The target is the inhibitor of vertebrate lysozyme from Gammaproteobacteria.

Target sequence: MNGVSRLLSLALLGAALHWAPAQAEEQPRLFELLGQPGYKATWHAMFKGESDVPKWVSDASGPSSPSTSLSLEGQPYVLANSCKPHDCGNNRLLVAFRGDKSAAYGLQVSLPDEPAEVMQTPSKYATYRWYGEPSRQVRELLMKQLESDPNWK

Starting minibinder sequence: MDEKERKRLEVLEKILEYLFEEFEEAVKNGDEYAAIDIQMAMLYILDLLRGDYEEFLKKYKKYRNSRVFLQVRRAFKAAGLSLDEFIEEELER

This is the structural model for those sequences.
């Protein structure tokens, strides 16, 4: 108790330390999708011919939100994400799996370490790396997903 | 406990309280990436409060320019302190 203020109860601190993005969702997160052979195979194929893929990207080792589903031109997609452990605000990955598990596409978004201006207008400073040779329509899908974050300005 | 350790713990408790308030604001604003990074910053301060100084220093050495350590630095600055000076004067011995 003396390790926290009187206004900060242990229950509130415990809740904060166990908080996760998009809580109470039942849809699988990226690491759970990769437990399925079809998604795992297209995930690995997505990196074919790529060099210098960051380990946090290829391992899918970071925090993630539950996946969502949508259609693009009559084709179902599963959308997943992850971010870099310890540096999630600067390093995100958005993934679109085709629903039939025939392909995966990725958008890696990187921000520089600079603090206030980057947080206020991240789109001005972002660097993008694409995986899996997505079509223009899939690139637009992933960009719209990124831009749906109300803090992506 | 000696007076130096008591003051160190008091500083760290204030840092944790600041981070918790920033975490709540990030969650309220739907800023999930900031909330994730602040949550990790809170865990690092908890390591220091539990006396796990070697684990904290290992992470500091590896991640000093990350958003998590940006949040830790901001919390120290808000308390009128410098994280780098705190590390040199209080932890590295």
């Amino acid at each position: 108790m003396n390790g926290v203020s009187r206004l900060l109860s242990l229950a509130l601190l415990g809740a904060a330390l166990h908080w996760a993005p998009a809580q109470a969702e039942e849809q699988p997160r990226l690491f759970e999708l990769l437990g399925q052979p079809g998604y795992k195979a297209t995930w690995h194929a997505m990196f074919k011919g790529e060099s210098d893929v960051p380990k946090w990207v290829s391992d899918a080792s970071g925090p993630s939100s539950p996946s969502t589903s949508l259609s693009l031109e009559g084709q179902p997609y599963v959308l997943a994400n992850s971010c870099k452990p310890h540096d999630c605000g600067n390093n995100r990955l958005l993934v679109a799996f085709r629903g039939d598990k025939s392909a995966a596409y990725g958008l890696q978004v990187s921000l520089p370490d600079e603090p206030a201006e980057v947080m206020q207008t991240p789109s001005k400073y972002a660097t993008y790396r694409w995986y899996g040779e997505p079509s223009r329509q899939v690139r637009e899908l992933l960009m719209k997903q990124l831009e749906s974050d109300p803090n992506w300005k | 406990m000696d007076e130096k350790e008591r003051k160190r713990l008091e500083v760290l408790e204030k840092i944790l309280e600041y981070l918790f308030e920033e975490f709540e604001e990030a969650v309220k604003n739907g800023d999930e990436y900031a909330a994730i990074d602040i949550q990790m910053a809170m865990l690092y301060i908890l390591d220091l409060l539990r006396g796990d100084y070697e684990e904290f220093l290992k992470k500091y050495k590896k991640y000093r320019n990350s958003r998590v350590f940006l949040q830790v630095r901001r919390a120290f600055k808000a308390a009128g302190l410098s994280l780098d000076e705190f590390i040199e004067e209080e932890l590295e011995r």

All structures and binding outcomes here are computed predictions, with no affinity measurements behind them.

Q: What do the binder edits Asp31Tyr and Arg74Val do to the starting design?

A: Computed binding goes down, so the start remains the reference, the best design so far and the one each step builds on. Asp31, in a binder loop, rests against target Asn151, while Arg74 in helix 4 only grazes target Met119. Both edits remove a charge, but the variant cannot be placed reliably on the target, and neither can be singled out.

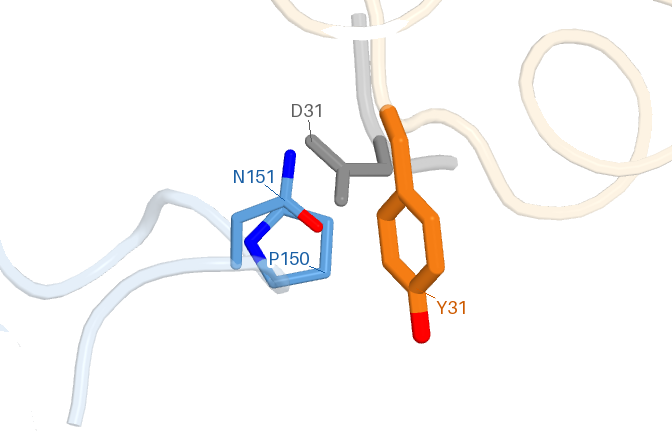
Asp31Tyr near target Pro150 and Asn151, with the old side chain in gray, the new one in orange and target residues in blue. The close-ups each come from a single predicted structure, whose polar contacts are dashed; the description keeps to bonds found in a majority of the models.

Q: How does the binder fare with Tyr33Phe and Leu46Val, both in helix 2?

A: It is expected to be a weaker binder, and the reference stays. Tyr33 lies against target Cys83, Cys88 and Arg92, and Leu46 meets target Leu17. Phenylalanine keeps the ring but drops a hydroxyl that may suit the polar surroundings of the arginine. Valine is shorter than leucine and less suited to a helix, so either edit could be responsible.

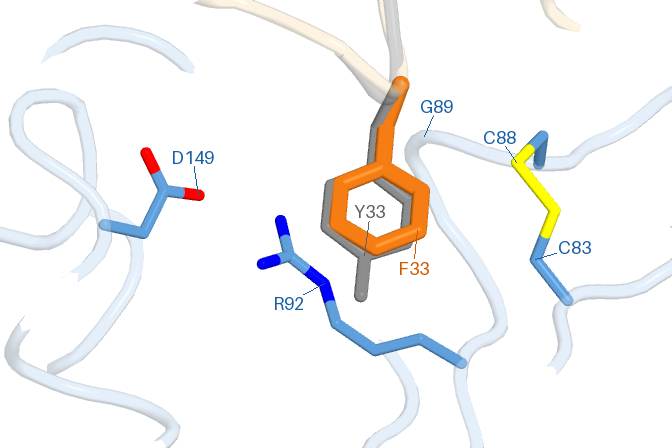
Tyr33Phe with target Cys83, Cys88 and Arg92.

Q: What happens with Ser66Asn and Leu70Phe?

A: The pair is expected to reduce affinity and is not kept. Ser66, in the loop before binder helix 4, hydrogen-bonds to the backbone of target His86 and touches target Asp87. Leu70 has no lasting contact in this reference. The longer asparagine may fit the serine's place poorly, although the added ring at position 70 could also contribute.

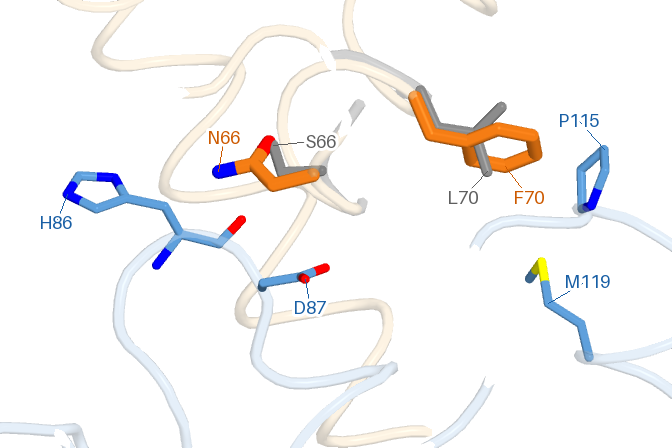
Ser66Asn and Leu70Phe laid onto the reference pose, with target His86, Asp87 and Met119.

Q: What about Asp31Thr together with Leu43Trp?

A: By the model, this variant is far less likely to bind, and it is set aside. Threonine removes the charge beside target Asn151. In helix 2, tryptophan puts a large double ring where Leu43 touches target Leu17. Crowding is plausible, but no dependable model of the complex is available to show it.

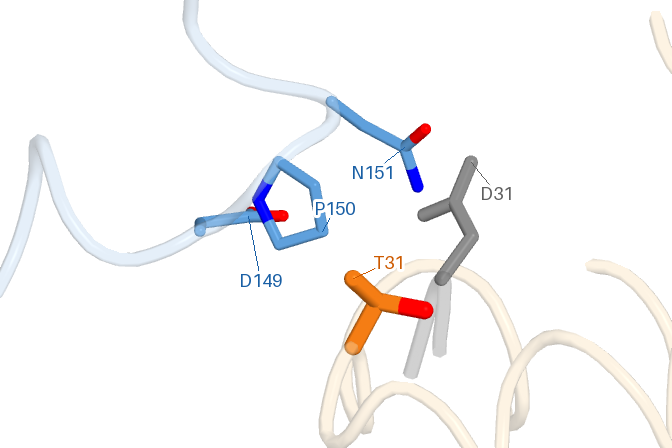
Asp31Thr near target Asp149, Pro150 and Asn151.

Q: What follows from Phe20Ile in helix 1 and Val68Ser in helix 4?

A: Computed binding goes up sharply, and this variant becomes the reference. Val68 simply leans on target His86, whereas Ser68 keeps that contact and hydrogen-bonds to the histidine's backbone through both its own backbone and its hydroxyl. Phe20 lies against target Leu8, Leu12 and Ala16, but Ile20 has no persistent partner, and binder Phe23 also loses its contact with target Trp19. The new hydrogen bonds are an appealing explanation, since a small polar side chain suits an exposed loop backbone, but the two edits are not tested apart.

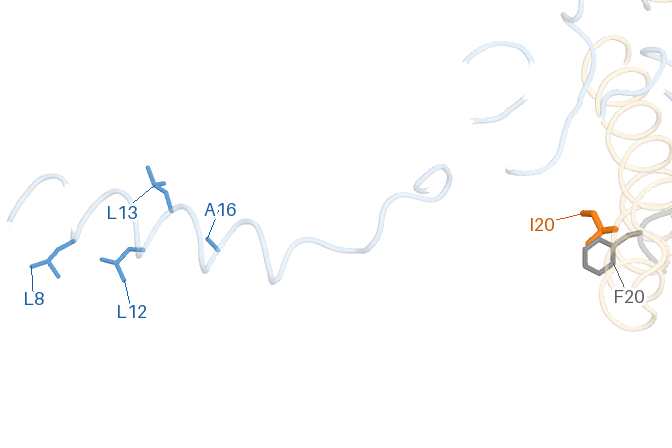
Phe20Ile with target Leu8, Leu12, Leu13 and Ala16.

Q: How do Asp31Ser and Asp37Asn affect this reference?

A: They are expected to reduce affinity greatly, and both are dropped. Asp31 still touches target Asn151, while Asp37 in helix 2 hydrogen-bonds to the backbone of target Asp87, Cys88 and Gly89. A carboxylate suits the backbone NH groups at the start of a helix. Asparagine is similar in size but lacks the charge and trades an acceptor for a donor, which may matter here, though the edit at position 31 clouds the comparison.

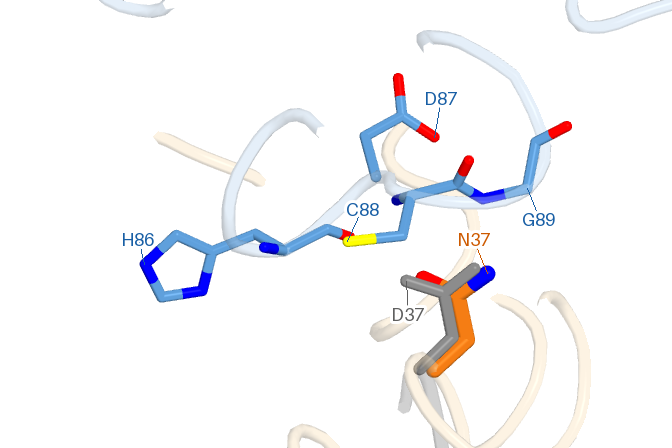
Asp37Asn laid onto the reference pose, with target Asp87, Cys88 and Gly89.

Q: What is the effect of Met40Asp with Tyr63Lys?

A: The result is expected to be a much weaker binder, so the reference holds. Met40 in helix 2 and Tyr63 in helix 3 both press against target His86. Replacing them with charged side chains probably takes away much of the nonpolar and aromatic surface that cradles the histidine.

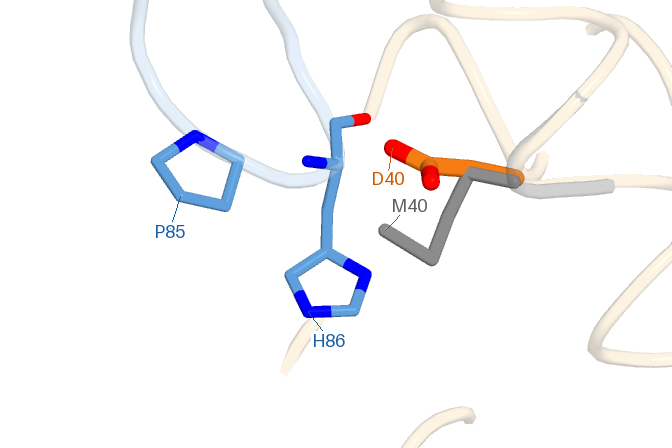
Met40Asp laid onto the reference pose, with target Pro85 and His86.

Q: Where do Leu46Phe and Asn65Lys take the design?

A: They are expected to enhance affinity, and both enter the reference. Leu46 no longer has a lasting contact with the target, and Phe46 gains none. In the binder loop, Lys65 only brushes target Asp113, as Asn65 does. A positive charge near that aspartate could help, but the contacts do not explain the gain.

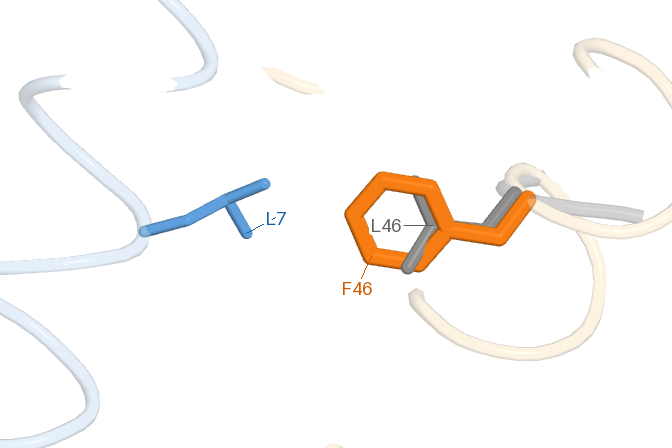
Leu46Phe near target Leu7, with the old binder laid onto the new pose.

Q: What does Gln71Tyr do on its own?

A: The design is more likely to bind, by the model, and the edit is carried forward. Gln71 in helix 4 has no regular partner on the target, while Tyr71 settles against target Met119. Aromatic rings pair well with methionine's flexible, sulfur-containing side chain, so this added contact is the likely source of the gain.

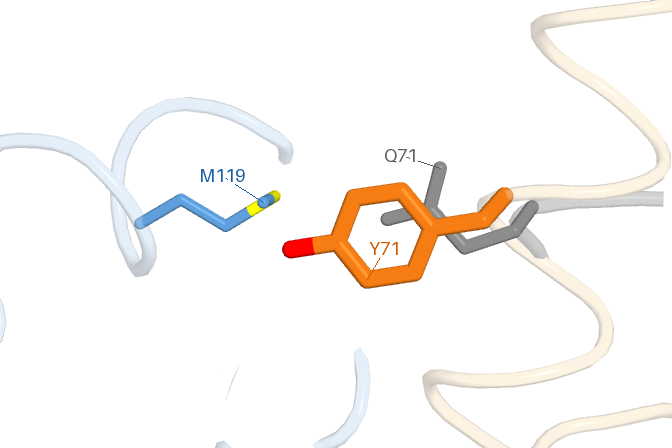
Gln71Tyr with target Met119.

Q: How does a step combining Tyr63Arg and Arg67Leu turn out?

A: Computed binding falls steeply, and the reference is unchanged. Arg67 in helix 4 hydrogen-bonds to target Asp87 through its backbone and to target Asn90 through its side chain, and lies along target Gly89 and Met119. Leucine cannot make the side-chain bond, and Tyr63Arg removes a ring from beside target His86. Either loss could matter.

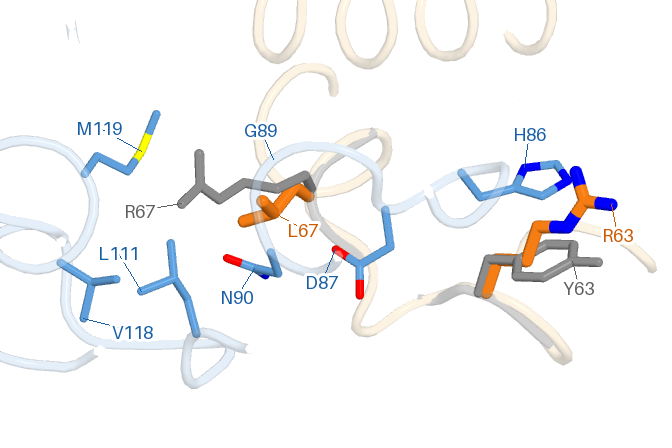
Arg67Leu and Tyr63Arg laid onto the reference pose, with target His86, Asp87, Asn90 and Met119.

Q: And the neighboring edits Ser66Asn and Arg67Asn?

A: A much weaker binder is expected, and neither edit is kept. Both positions stay polar, but hydrogen bonds also depend on reach. Asparagine may be too long to copy the bond from Ser66 to the backbone of target His86, and too short to span target Asn90 and Met119 as Arg67 does.

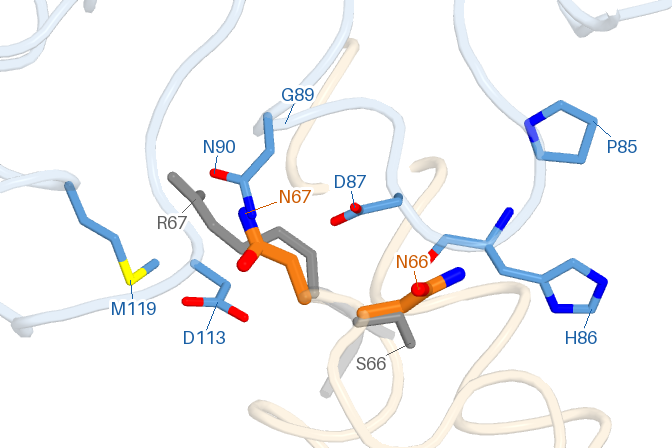
Arg67Asn and Ser66Asn laid onto the reference pose, with target His86, Asp87, Asn90 and Met119.

Q: What comes of Tyr44Arg with Arg67Val?

A: The model makes this variant far less likely to bind, so it is discarded. Tyr44 in helix 2 both touches and hydrogen-bonds to target His86, a double role that a flexible arginine may not fill. Valine at position 67 is short and has no polar group to offer target Asn90. Their separate effects are unresolved.

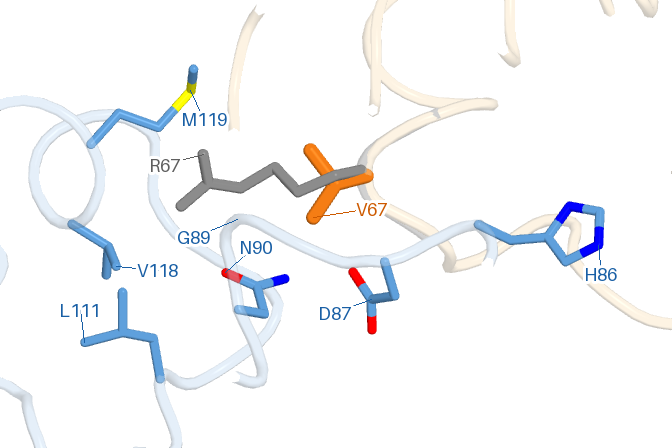
Arg67Val laid onto the reference pose, with target Asp87, Gly89, Asn90 and Met119.

Q: What does the single edit Asp37Lys do?

A: It is expected to reduce affinity severely and is not adopted. Asp37 nestles against target Asp87 and Cys88 and bonds to the backbone from there to Gly89. Lysine is longer and oppositely charged, and its side chain cannot accept hydrogen bonds. The loss belongs to this edit alone, probably because that backbone is left without its partner.

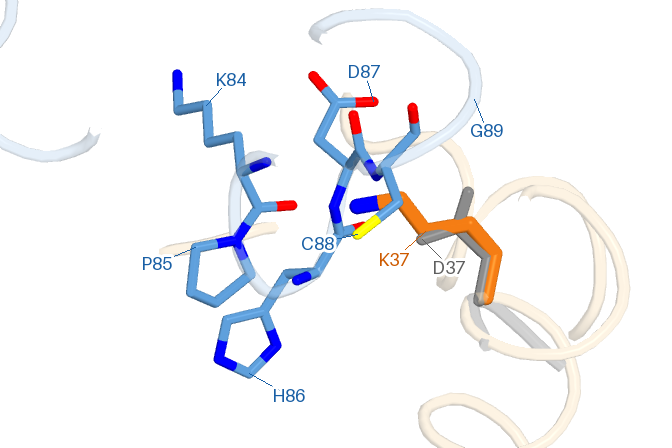
Asp37Lys laid onto the reference pose, with target Asp87, Cys88 and Gly89.

Q: How does Arg67Phe fare by itself?

A: Computed binding drops a long way, and arginine stays. A phenyl ring could in principle lie against target Met119, but it cannot hydrogen-bond to target Asn90. Together with the leucine, asparagine and valine variants, this isolated edit suggests that the position needs both length and a polar tip.

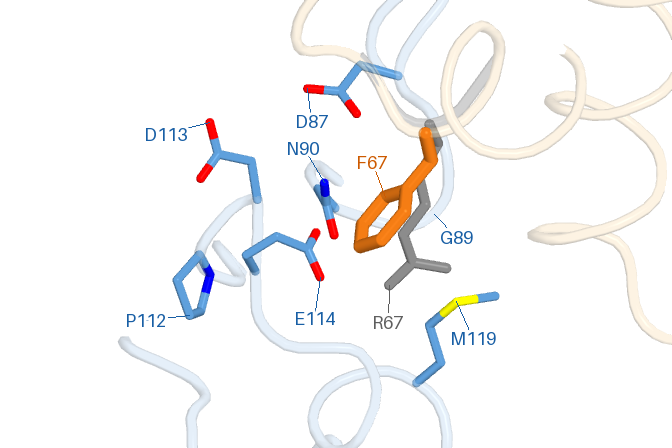
Arg67Phe laid onto the reference pose, with target Asp87, Gly89, Asn90 and Met119.

Q: What if Ser66Phe accompanies Arg67Phe?

A: This too is expected to be a far weaker binder than the reference, which stands. Ser66Phe replaces the hydroxyl that bonds to the backbone of target His86 with a bulky ring. Because Arg67Phe is already very costly alone, the step says little about position 66 itself.

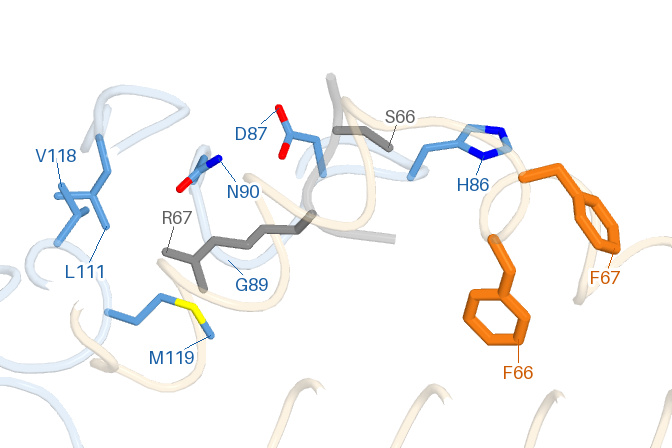
Arg67Phe and Ser66Phe laid onto the reference pose, with target His86, Asp87, Asn90 and Met119.

Q: What do Ser68Leu and Tyr71Met do in helix 4?

A: They send computed binding sharply down and are left out. Leucine lacks the hydroxyl with which Ser68 reaches the backbone of target His86, and methionine removes the ring beside target Met119. A preference for a small polar residue at position 68 would fit both this leucine and the earlier valine, although each comparison involves a second edit.

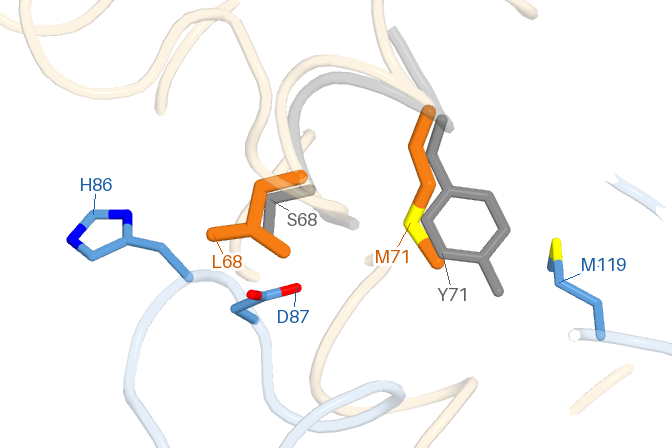
Ser68Leu and Tyr71Met laid onto the reference pose, with target His86, Asp87 and Met119.

Q: How does the design respond to Ile36Met and Asp37Tyr?

A: It becomes much less likely to bind, by the model, and the reference is retained. Ile36 in helix 2 fits against target Pro63 and Cys88, and methionine is also nonpolar but differently shaped. Tyrosine at position 37 is the more drastic change, putting a large ring where a compact carboxylate meets the target backbone, though its share of the loss is uncertain.

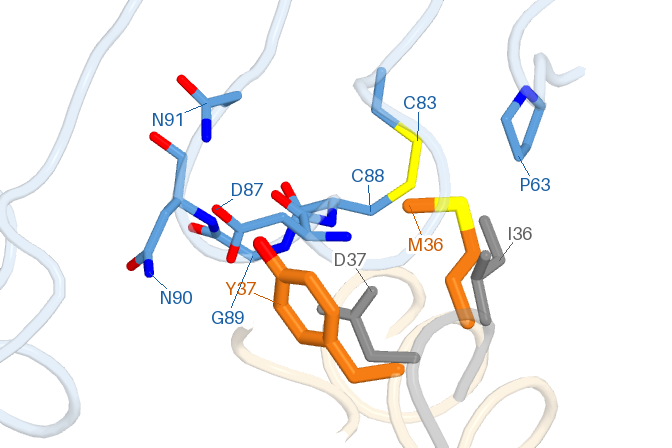
Asp37Tyr and Ile36Met laid onto the reference pose, with target Pro63, Asp87, Cys88 and Gly89.

Q: What results from Glu32Leu with Asp37Lys?

A: The pair is expected to reduce affinity greatly, so neither edit is taken up. Glu32 in helix 2 makes only glancing contact with target Ser65 in this reference. Asp37Lys alone is enough for a large predicted loss, and leucine at position 32 does not rescue it.

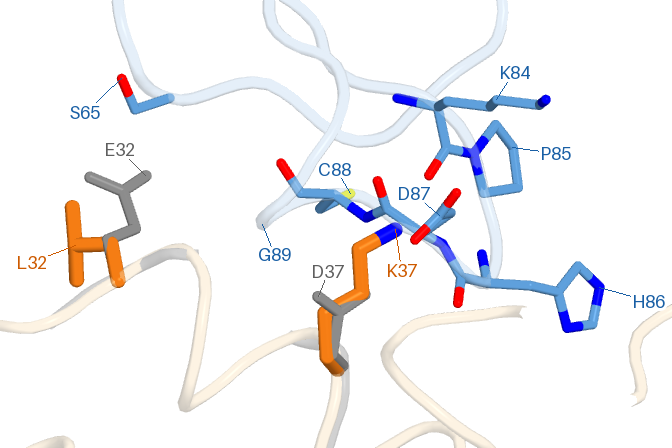
Asp37Lys and Glu32Leu laid onto the reference pose, with target Ser65, Asp87, Cys88 and Gly89.

Q: Which design ranks best overall?

A: It is the reference carrying Phe20Ile, Leu46Phe, Asn65Lys, Val68Ser and Gln71Tyr. It is expected to be a much stronger binder than the start, and its interface is modelled with confidence.

Final sequence: MDEKERKRLEVLEKILEYLIEEFEEAVKNGDEYAAIDIQMAMLYIFDLLRGDYEEFLKKYKKYRKSRSFLYVRRAFKAAGLSLDEFIEEELER

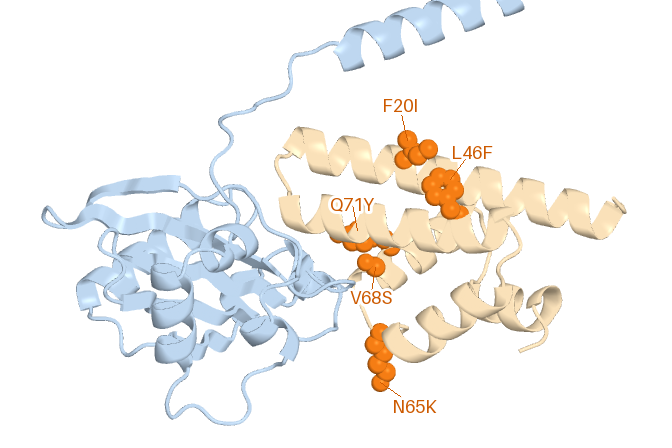
The whole final complex, with the target in pale blue, the binder in pale orange and the side chains that differ from the start as orange spheres.

Q: What does this target want from a binder?

A: The predictions favor a close fit around the target stretch from His86 to Asn90, with hydrogen bonds to its backbone. Single edits give the clearest support for a short, acidic Asp37 facing that backbone, a long Arg67 whose polar end can bond to target Asn90, and an aromatic Tyr71 against target Met119.

Paired edits suggest the rest. Small hydroxyl side chains at binder positions 66 and 68 suit the backbone of target His86, while binder Met40, Tyr44 and Tyr63 surround that histidine with nonpolar and aromatic surface. Binder Tyr33 and Ile36 offer similar surface to target Cys88, and Asp31 sits by target Asn151. The starting contacts of binder Phe20 with the target's N-terminal segment appear dispensable.

The predictions argue against removing the carboxylate at binder position 37, putting a shorter or nonpolar residue at 67, enlarging the serines at 66 and 68, or placing charged side chains at 40, 44 and 63.